Side-chain changes in a nanobody designed against TusB

The starting design is a nanobody of 123 residues, modelled with all three of its CDR loops against TusB, a subunit of a sulfurtransferase complex from Methylococcus.

Target sequence: MSVLHLVNASPFESAALSRCLARAGEGDAVLLLENGVYGALAGCRFSDEVAAAATRLDIRVLAPDLDARGLCASNLLQSLDRVGYDGFVELAVRHELSLTWT

Starting design: QVQLQESGGGLVQPGGSLRLSCAASGFNVSFHTLSWVRQAPGEGREWVSDIRWSDSSTFYADSVKGRFTIARDNVKNTLYLLMDSLKSDDTAVYYCARRAYYRINRRSDLEHWGQGTQVTVSS

Co-folded model of the target and the binder:
């Protein structure tokens, strides 16, 4: 059974992302959305952990939520893919269960 | 650093075959939609093929359907283009690229390009 993990809280304010990365397994995907998109930032204290996790986990970030916060490609870890709402639908279709981390 | 590097081009006769490679570093190829694009002398870039991240579905331009095959090797972190039944019209510099979004056949969505590899088909 594969899981889509939805992380909607900022790593600056919550342990949601680190808890999610500790529990996500092979075949799972992680989508950063809402304030969770701050987890895609480069050059901050959690960036190396997220980049390392991206070599073993499918970690994506919701582009509309980046746009709403004024975050551009130069601010972000390049190992993560950005997705639109159609990409969110694809992730939801490919995984049997979703869990939200706040 | 995200990097893509193409290789495997060369001179081949019409009807011949080639395999192009695109070695990736700085990201995992299995998590991205990847593309082959080509540019003939004096022309704009033409989309050739995609392999979609979500289900590995493959897509081809009409001009190459049935002759070209896109593939990836997740262990080697490498994208391939297997080209058969080559024609003179296939002469071009071939580039691999990564899509910013997984929308297919949109050239404006391509990011992180390789340097290209020359394919020349002549009799």
């Amino acid at each position: 059974m594969s899981v889509l993990h939805l992380v909607n809280a900022s790593p600056f304010e919550s342990a949601a992302l680190s808890r999610c990365l500790a529990r996500a397994g092979e075949g799972d995907a992680v989508l950063l959305l809402e304030n969770g998109v701050y987890g895609a930032l480069a050059g901050c204290r959690f960036s190396d952990e997220v980049a390392a996790a991206a070599t073993r986990l499918d970690i994506r970030v919701l582009a509309p939520d980046l746009d709403a916060r004024g975050l551009c490609a130069s601010n972000l870890l390049q190992s993560l893919d950005r997705v639109g709402y159609d990409g969110f639908v694809e992730l939801a279709v490919r995984h049997e269960l979703s869990l939200t981390w706040t | 650093q995200v990097q893509l590097q193409e290789s495997g081009g060369g001179l081949v006769q019409p009807g011949g075959s080639l395999r192009l490679s695109c070695a990736a570093s700085g990201f995992n190829v299995s998590f991205h939609t990847l593309s082959w694009v080509r540019q003939a002398p004096g022309e704009g870039r033409e989309w050739v093929s995609d392999i979609r991240w979500s289900d590995s579905s493959t897509f081809y331009a009409d001009s190459v359907k049935g002759r070209f095959t896109i593939a990836r090797d997740n262990v080697k972190n490498t994208l391939y283009l297997l080209m058969d039944s080559l024609k003179s019209d296939d002469t071009a510099v071939y580039y691999c690229a990564r899509r910013a979004y997984y929308r297919i056949n949109r050239r404006s969505d391509l990011e992180h390009w390789g340097q290209g590899t020359q394919v020349t088909v002549s009799s």

Residues are numbered sequentially along each chain, not by an antibody scheme. CDR1 lies along target residues Thr55 to Arg60 and reaches Asp81, while CDR2 meets the target helix bearing Glu90, Leu91 and Arg94. CDR3 rests on the target loop that includes Gln78, Arg82 and Val83. All structures and outcomes here are computed rather than measured, with each effect drawn from a comparison of predicted interfaces. Each variant is made from the best design so far, initially the starting design.

Think of Asn28Arg/Tyr101Glu as a predicted downgrade to binding. In the starting design, Asn28 in CDR1 hydrogen-bonds to the backbone of target Thr55, and Tyr101 in CDR3 rests on target Val83. Arginine may be too long for the first contact and glutamate too polar for the second, but the variant cannot be placed reliably, so its own contacts are unknown.

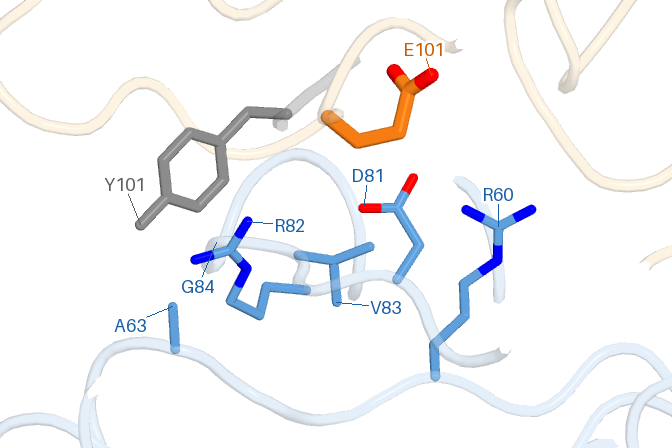
Tyr101Glu near target Ala63, Arg82 and Val83, with the old side chain gray, the new one orange and target residues blue. Dashes in these pictures mark polar contacts in a single prediction; the discussion ignores those that don't recur across predictions.

The Ser56Gly/Arg103Asp variant is expected to bind far less avidly than the best design so far. Binder Ser56 in CDR2 has no lasting contact, and Arg103 in CDR3 only grazes target Asp86. The charge reversal could repel that aspartate, or glycine could loosen CDR2, but no dependable pose emerges and the original contacts do not explain so large a loss.

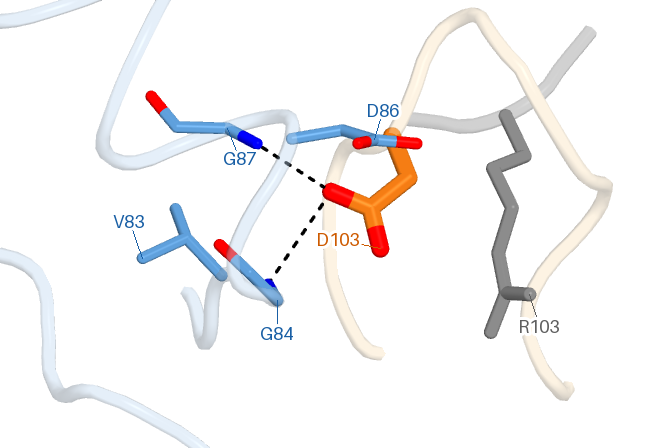
Arg103Asp beside target Gly84, Asp86 and Gly87.

With Trp53Tyr/Ser54Arg in place, the binder is predicted to underperform by a wide margin, and its position becomes uncertain. In CDR2, Trp53 lies against target Arg60, Glu90 and Leu91, while Ser54 hydrogen-bonds to Glu90 and, through its backbone, to Arg94. Tyrosine offers less ring surface, and arginine may not fit where serine sits close to the helix.

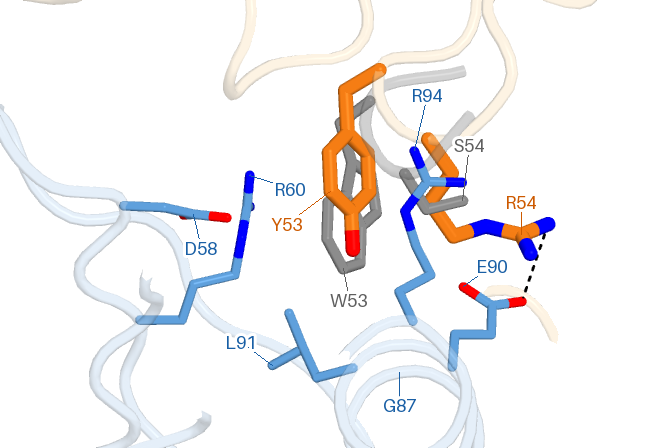
Trp53Tyr/Ser54Arg with target Arg60, Glu90, Leu91 and Arg94.

For Phe31Tyr/Tyr102Leu, the predicted call is sharply reduced binding, with no settled pose. Phe31 in CDR1 nestles against target Arg56, Leu57 and Asp58, its backbone hydrogen-bonded to Arg60, and Tyr102 in CDR3 leans on target Val83. An added hydroxyl may be hard to accommodate at the first site, while leucine gives up an aromatic face at the second.

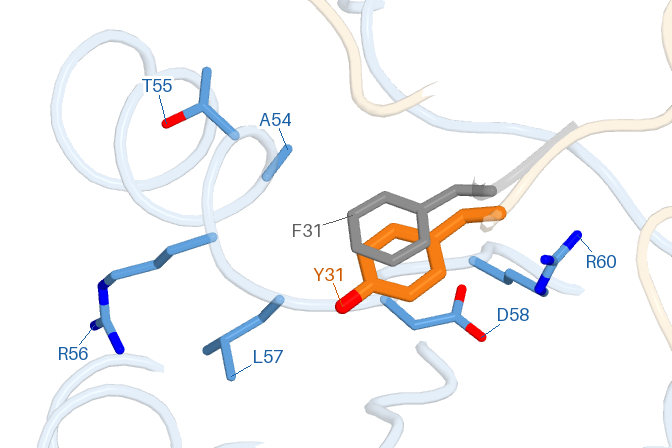
Phe31Tyr with target Arg56, Leu57, Asp58 and Arg60.

Asp55Gly/Ile104Pro amounts to a large downgrade in modelled binding. Asp55 in CDR2 only brushes target Arg94, and Ile104 in CDR3 has no regular partner. The variant's contacts cannot be read, but glycine frees a backbone and proline restricts it, so altered loop shape is a possible cause.

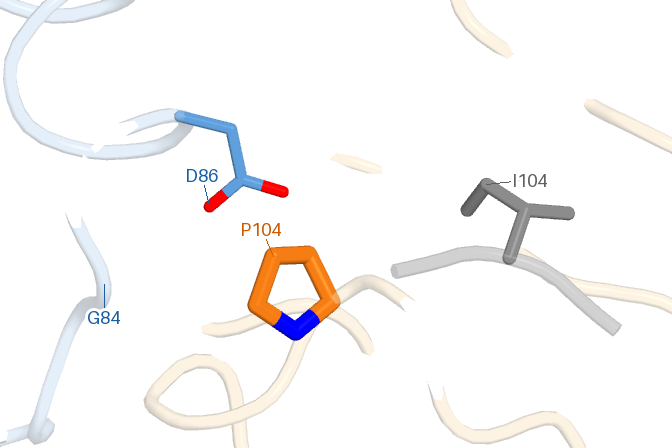
Ile104Pro, overlaid on the earlier pose, near target Gly84 and Asp86.

The Asp55Gly/Ala100Leu variant is predicted to hold the target much more weakly than the best design so far. Ala100 in CDR3 sits just within reach of target Asp81 and Arg82, where leucine might crowd the loop. No trustworthy pose confirms this, and the repeated Asp55Gly could equally be responsible.

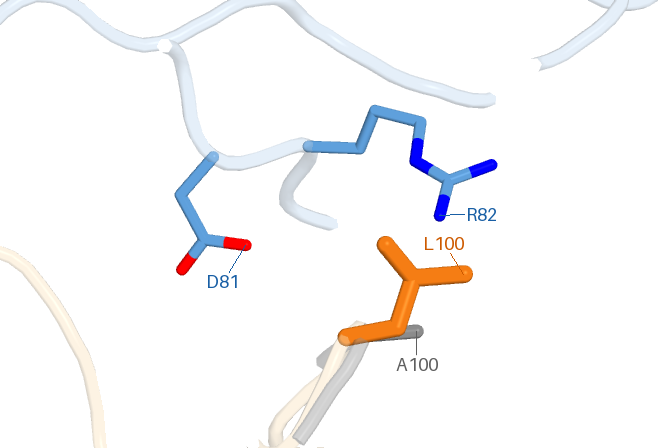
Ala100Leu, overlaid on the earlier pose, beside target Asp81 and Arg82.

Carrying Ala100Phe/Tyr102Asn, the binder falls short of the best design so far in the prediction and has no clear placement. A ring is added near target Asp81 and Arg82, and another is withdrawn from Val83. The loss is smaller than in the previous variant although phenylalanine is larger than leucine, so bulk at binder position 100 cannot be the whole explanation.

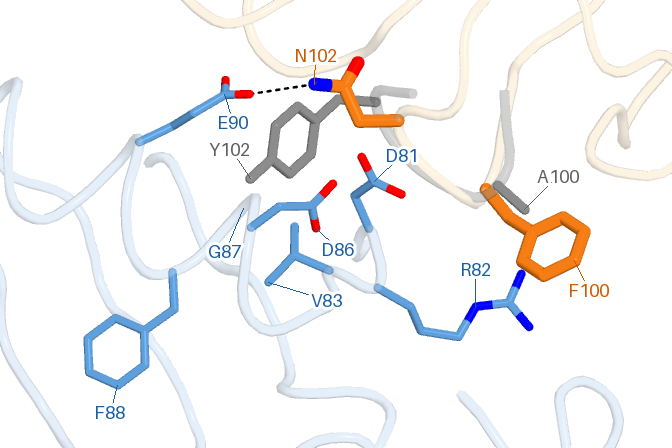
Ala100Phe/Tyr102Asn with target Asp81, Arg82, Val83 and Glu90.

The prediction for Arg98Asn/Arg99Leu is a steep drop in binding. In CDR3, Arg98 donates a hydrogen bond to the backbone of target Gln78, and Arg99 skims Asp81. The new arrangement is unresolved, but asparagine probably lacks the reach for that bond, and both changes remove positive charge near an acidic target residue.

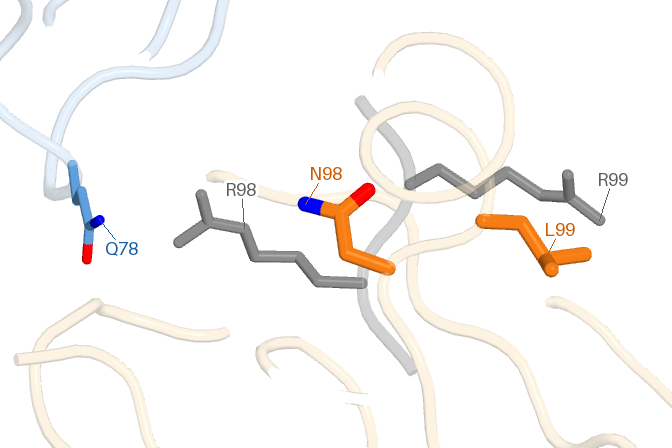
Arg98Asn/Arg99Leu, overlaid on the earlier pose, with target Gln78.

Regard Phe31Trp/His32Trp as a major setback for predicted binding. These CDR1 residues fit against separate target loops, Phe31 at Arg56 to Asp58 and His32 at Asp81. Adjacent indole rings may be more than that space can hold, which would be consistent with the lack of a definite pose.

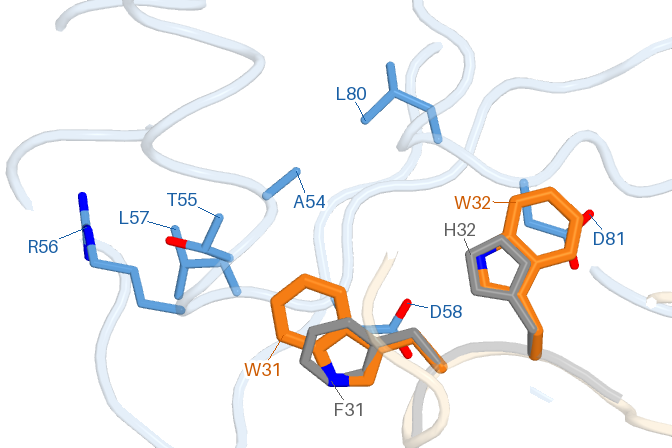
Phe31Trp/His32Trp, overlaid on the earlier pose, with target Arg56, Leu57, Asp58 and Asp81.

The Arg52His/Arg98Asp variant is expected to bind far less tightly, and it cannot be positioned with confidence. Arg52 in CDR2 makes only glancing contact with target Glu90. Aspartate at binder position 98 cannot donate arginine's hydrogen bond to the target Gln78 backbone, a plausible cost, although the lost charge near Glu90 may also matter.

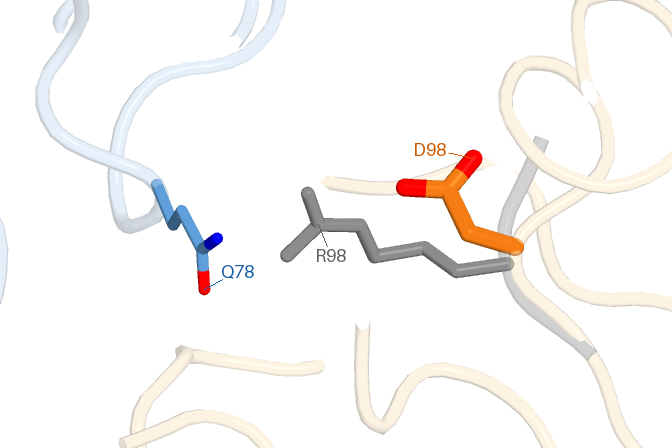
Arg98Asp, overlaid on the earlier pose, with target Gln78.

With Arg98Ile/Glu111Arg, the binder trails far behind the best design so far in computed binding. Isoleucine has no side-chain donor for target Gln78, and Glu111 in CDR3, which forms a salt bridge with target Arg82, becomes positive. Repulsion may therefore replace attraction, though the modelled complex is too uncertain to show it.

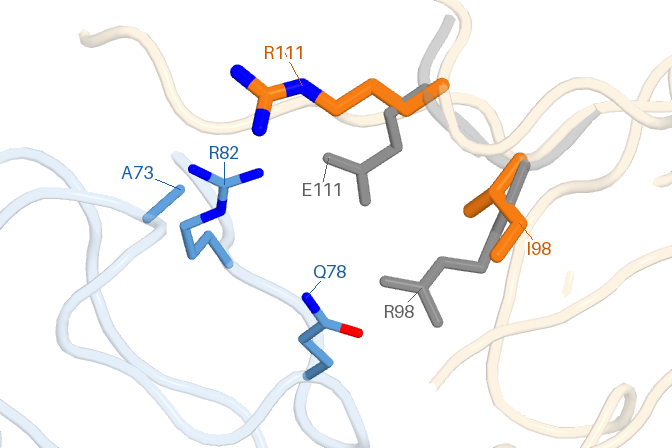
Arg98Ile/Glu111Arg, overlaid on the earlier pose, with target Gln78 and Arg82.

For Asp55Gln/Tyr101Glu, the computed verdict is much weaker binding, without a reliable pose. Glutamine removes a negative charge near target Arg94, and glutamate again replaces the ring on target Val83. A carboxylate seems a poor partner for valine, but neither change is tested alone.

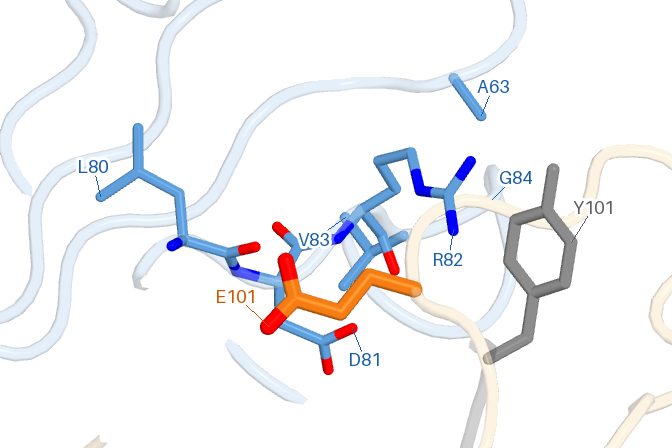
Tyr101Glu, overlaid on the earlier pose, near target Ala63, Arg82 and Val83.

Think of Gly26Ser/Ala100Lys as a severe downgrade in expected binding. Gly26 in CDR1 lightly touches target Ser79, as Ala100 does Asp81 and Arg82. Both small residues may be useful for the room they leave, and lysine also brings positive charge toward target Arg82. Where the variant would sit remains unclear.

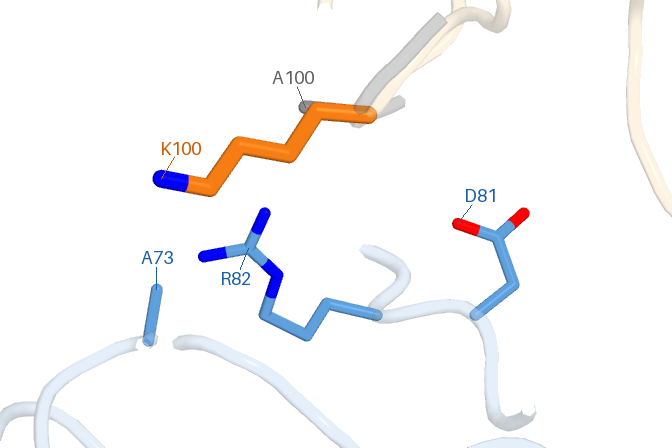
Ala100Lys, overlaid on the earlier pose, beside target Asp81 and Arg82.

The Ala100Asn/Tyr102Arg variant is predicted to bind much less avidly, with no well-defined complex. It enlarges the side chain beside target Asp81 and Arg82 and trades the ring on Val83 for a flexible cation. Either change could disturb the way CDR3 lies along this loop, and the starting design remains the best design so far.

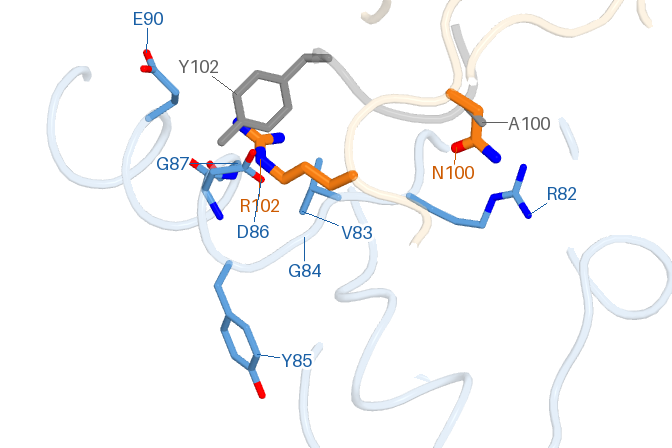
Ala100Asn/Tyr102Arg, overlaid on the earlier pose, with target Arg82, Val83, Asp86 and Glu90.

With Arg103Asp/Ile104Gly in place, the binder is predicted to outperform the best design so far, and both changes are carried forward. Their contacts do not explain the gain: Asp103 puts a like charge close to target Asp86, and Gly104, like the isoleucine before it, has no steady partner. Because Arg103Asp fares poorly alongside Ser56Gly, the accompanying change evidently matters. Glycine at 104 may let CDR3 settle more comfortably, but its effect is not isolated.

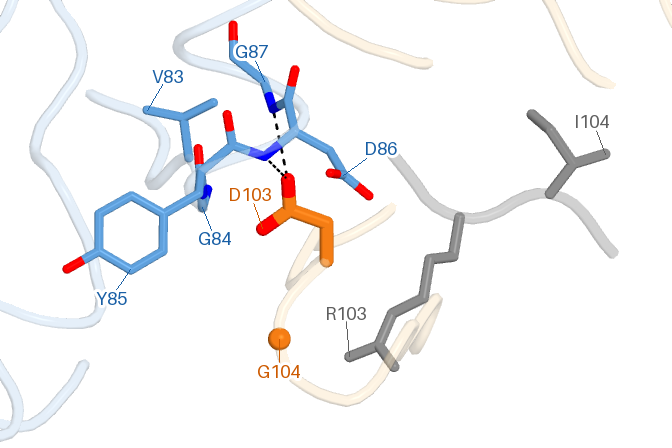
Arg103Asp/Ile104Gly near target Gly84, Tyr85 and Asp86, with the old binder overlaid on the new pose.

For Phe27Leu/Arg106Thr, the predicted call is greatly enhanced binding, and this pair is also kept. Phe27 in CDR1 only grazes target Ser79, and neither Leu27 nor either residue at CDR3 position 106 holds a steady contact. The differences appear elsewhere. Binder His32 trades a hydrogen bond to the target Ser79 backbone for one to Asp81, Arg98 gains a salt bridge with that same aspartate, and the backbone of Ala100 bonds to that of target Arg82. The close approach of binder Asp103 to target Asp86 also disappears. One or both changes probably act indirectly, by adjusting how the loops sit.

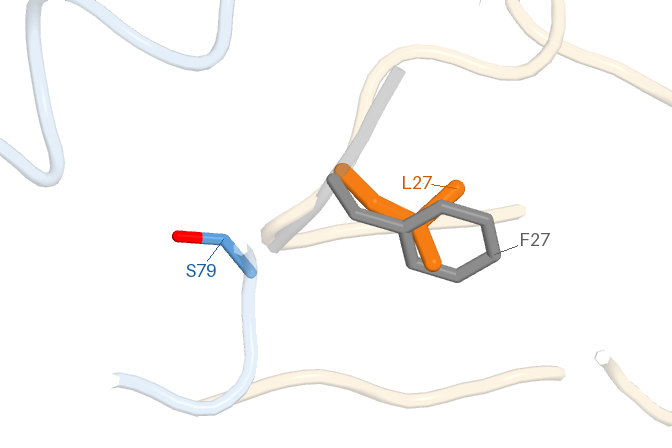
Phe27Leu beside target Ser79.

Tyr102Lys/Glu111Ala counts as a large predicted downgrade. In the best design so far, Tyr102 lies against target Asp86, Gly87 and Glu90, hydrogen-bonds to Glu90, and pairs its backbone with those of Arg82 and Gly84. Lys102 keeps none of this, Ala111 gives up the salt bridge to target Arg82, and the backbone bond from Ala100 is lost. Binder Arg52 gains a salt bridge with target Glu90, and the Tyr101 backbone bonds to Arg82, but these apparently fail to compensate.

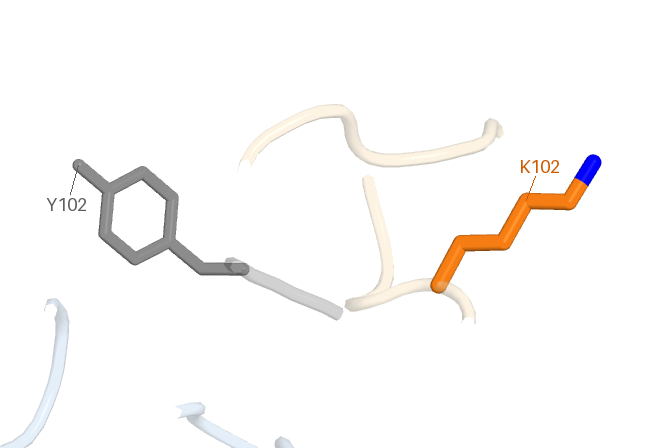
Tyr102Lys, with the old binder overlaid on the new pose and no target residue near enough to draw.

The Tyr101Ile/Gly104Pro variant is expected to bind less avidly than the best design so far. Tyr101 now spans target Ala63, Arg82 and Val83, whereas isoleucine reaches only Arg82. Pro104 presses against target Asp86, which glycine scarcely reaches, while Tyr102 loses its own contact there. The smaller footprint at 101 and a stiffer backbone at 104 could each contribute.

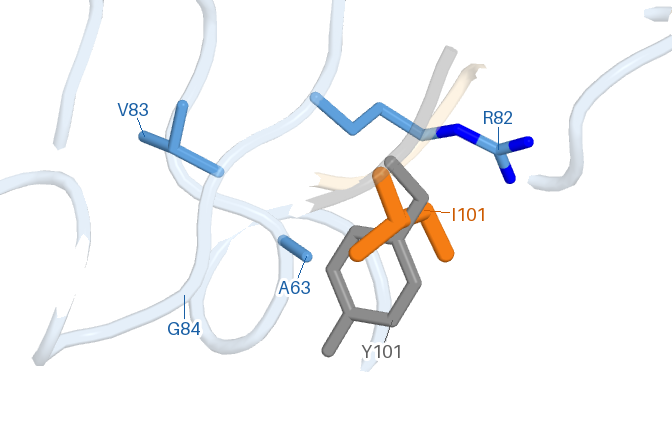
Tyr101Ile with target Ala63, Arg82 and Val83.

With Tyr101Leu/Glu111Asp in place, the binder falls far below the best design so far in predicted binding and has no dependable pose. Leucine remains hydrophobic but may not cover target Ala63, Arg82 and Val83 as the ring does. Aspartate keeps the negative charge but, being one methylene shorter, may struggle to reach target Arg82.

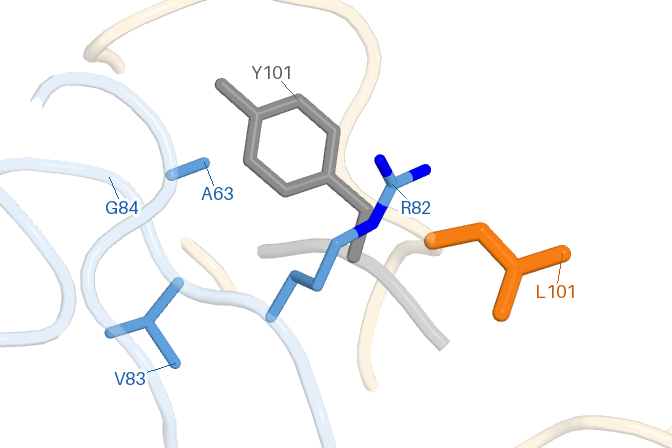
Tyr101Leu with target Ala63, Arg82 and Val83.

The best design overall carries Phe27Leu/Arg103Asp/Ile104Gly/Arg106Thr. It has a confidently modelled interface and is predicted to bind far better than the starting design.

Final design: QVQLQESGGGLVQPGGSLRLSCAASGLNVSFHTLSWVRQAPGEGREWVSDIRWSDSSTFYADSVKGRFTIARDNVKNTLYLLMDSLKSDDTAVYYCARRAYYDGNTRSDLEHWGQGTQVTVSS

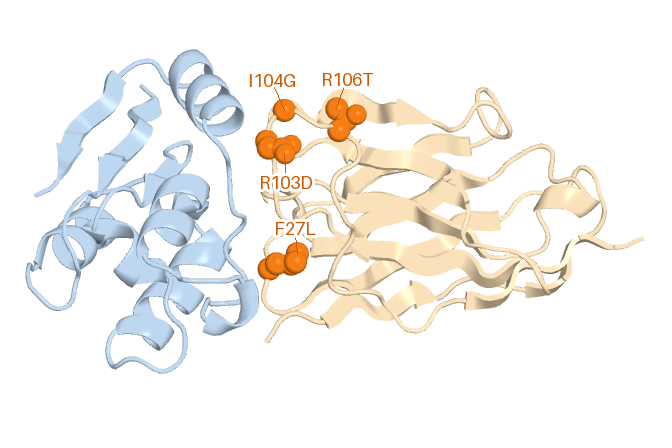
The whole final complex, with the target pale blue, the binder pale orange and the side chains that differ from the start as orange spheres.

The predictions favor a binder that follows the target loop from Gln78 to Gly84 with complementary charges and backbone hydrogen bonds. Binder His32 and Arg98 engage target Asp81, Arg98 also bonds to the Gln78 backbone, and the long acidic side chain of Glu111 pairs with target Arg82. Binder Val2 and His112 add contact at Gln78. A small residue at 100 and tyrosines at 101 and 102 appear to suit the close approach of CDR3, with Tyr102 reaching target Glu90. Alongside, binder Asn28 and Phe31 supply a short polar group and a plain ring for target Thr55 to Arg60, while Trp53 and Ser54 offer a broad ring and a small hydroxyl to the Glu90 helix.

The predictions disfavor variants that replace these aromatics, enlarge Ala100, remove Arg98 or Asp55, put proline at 104, or shorten, neutralize or reverse Glu111. Since the changes come in pairs, each single preference is an inference. The favored changes leave the main contact residues intact and fall at nearby loop positions that hardly touch the target, where smaller side chains may help the existing interface fit more closely.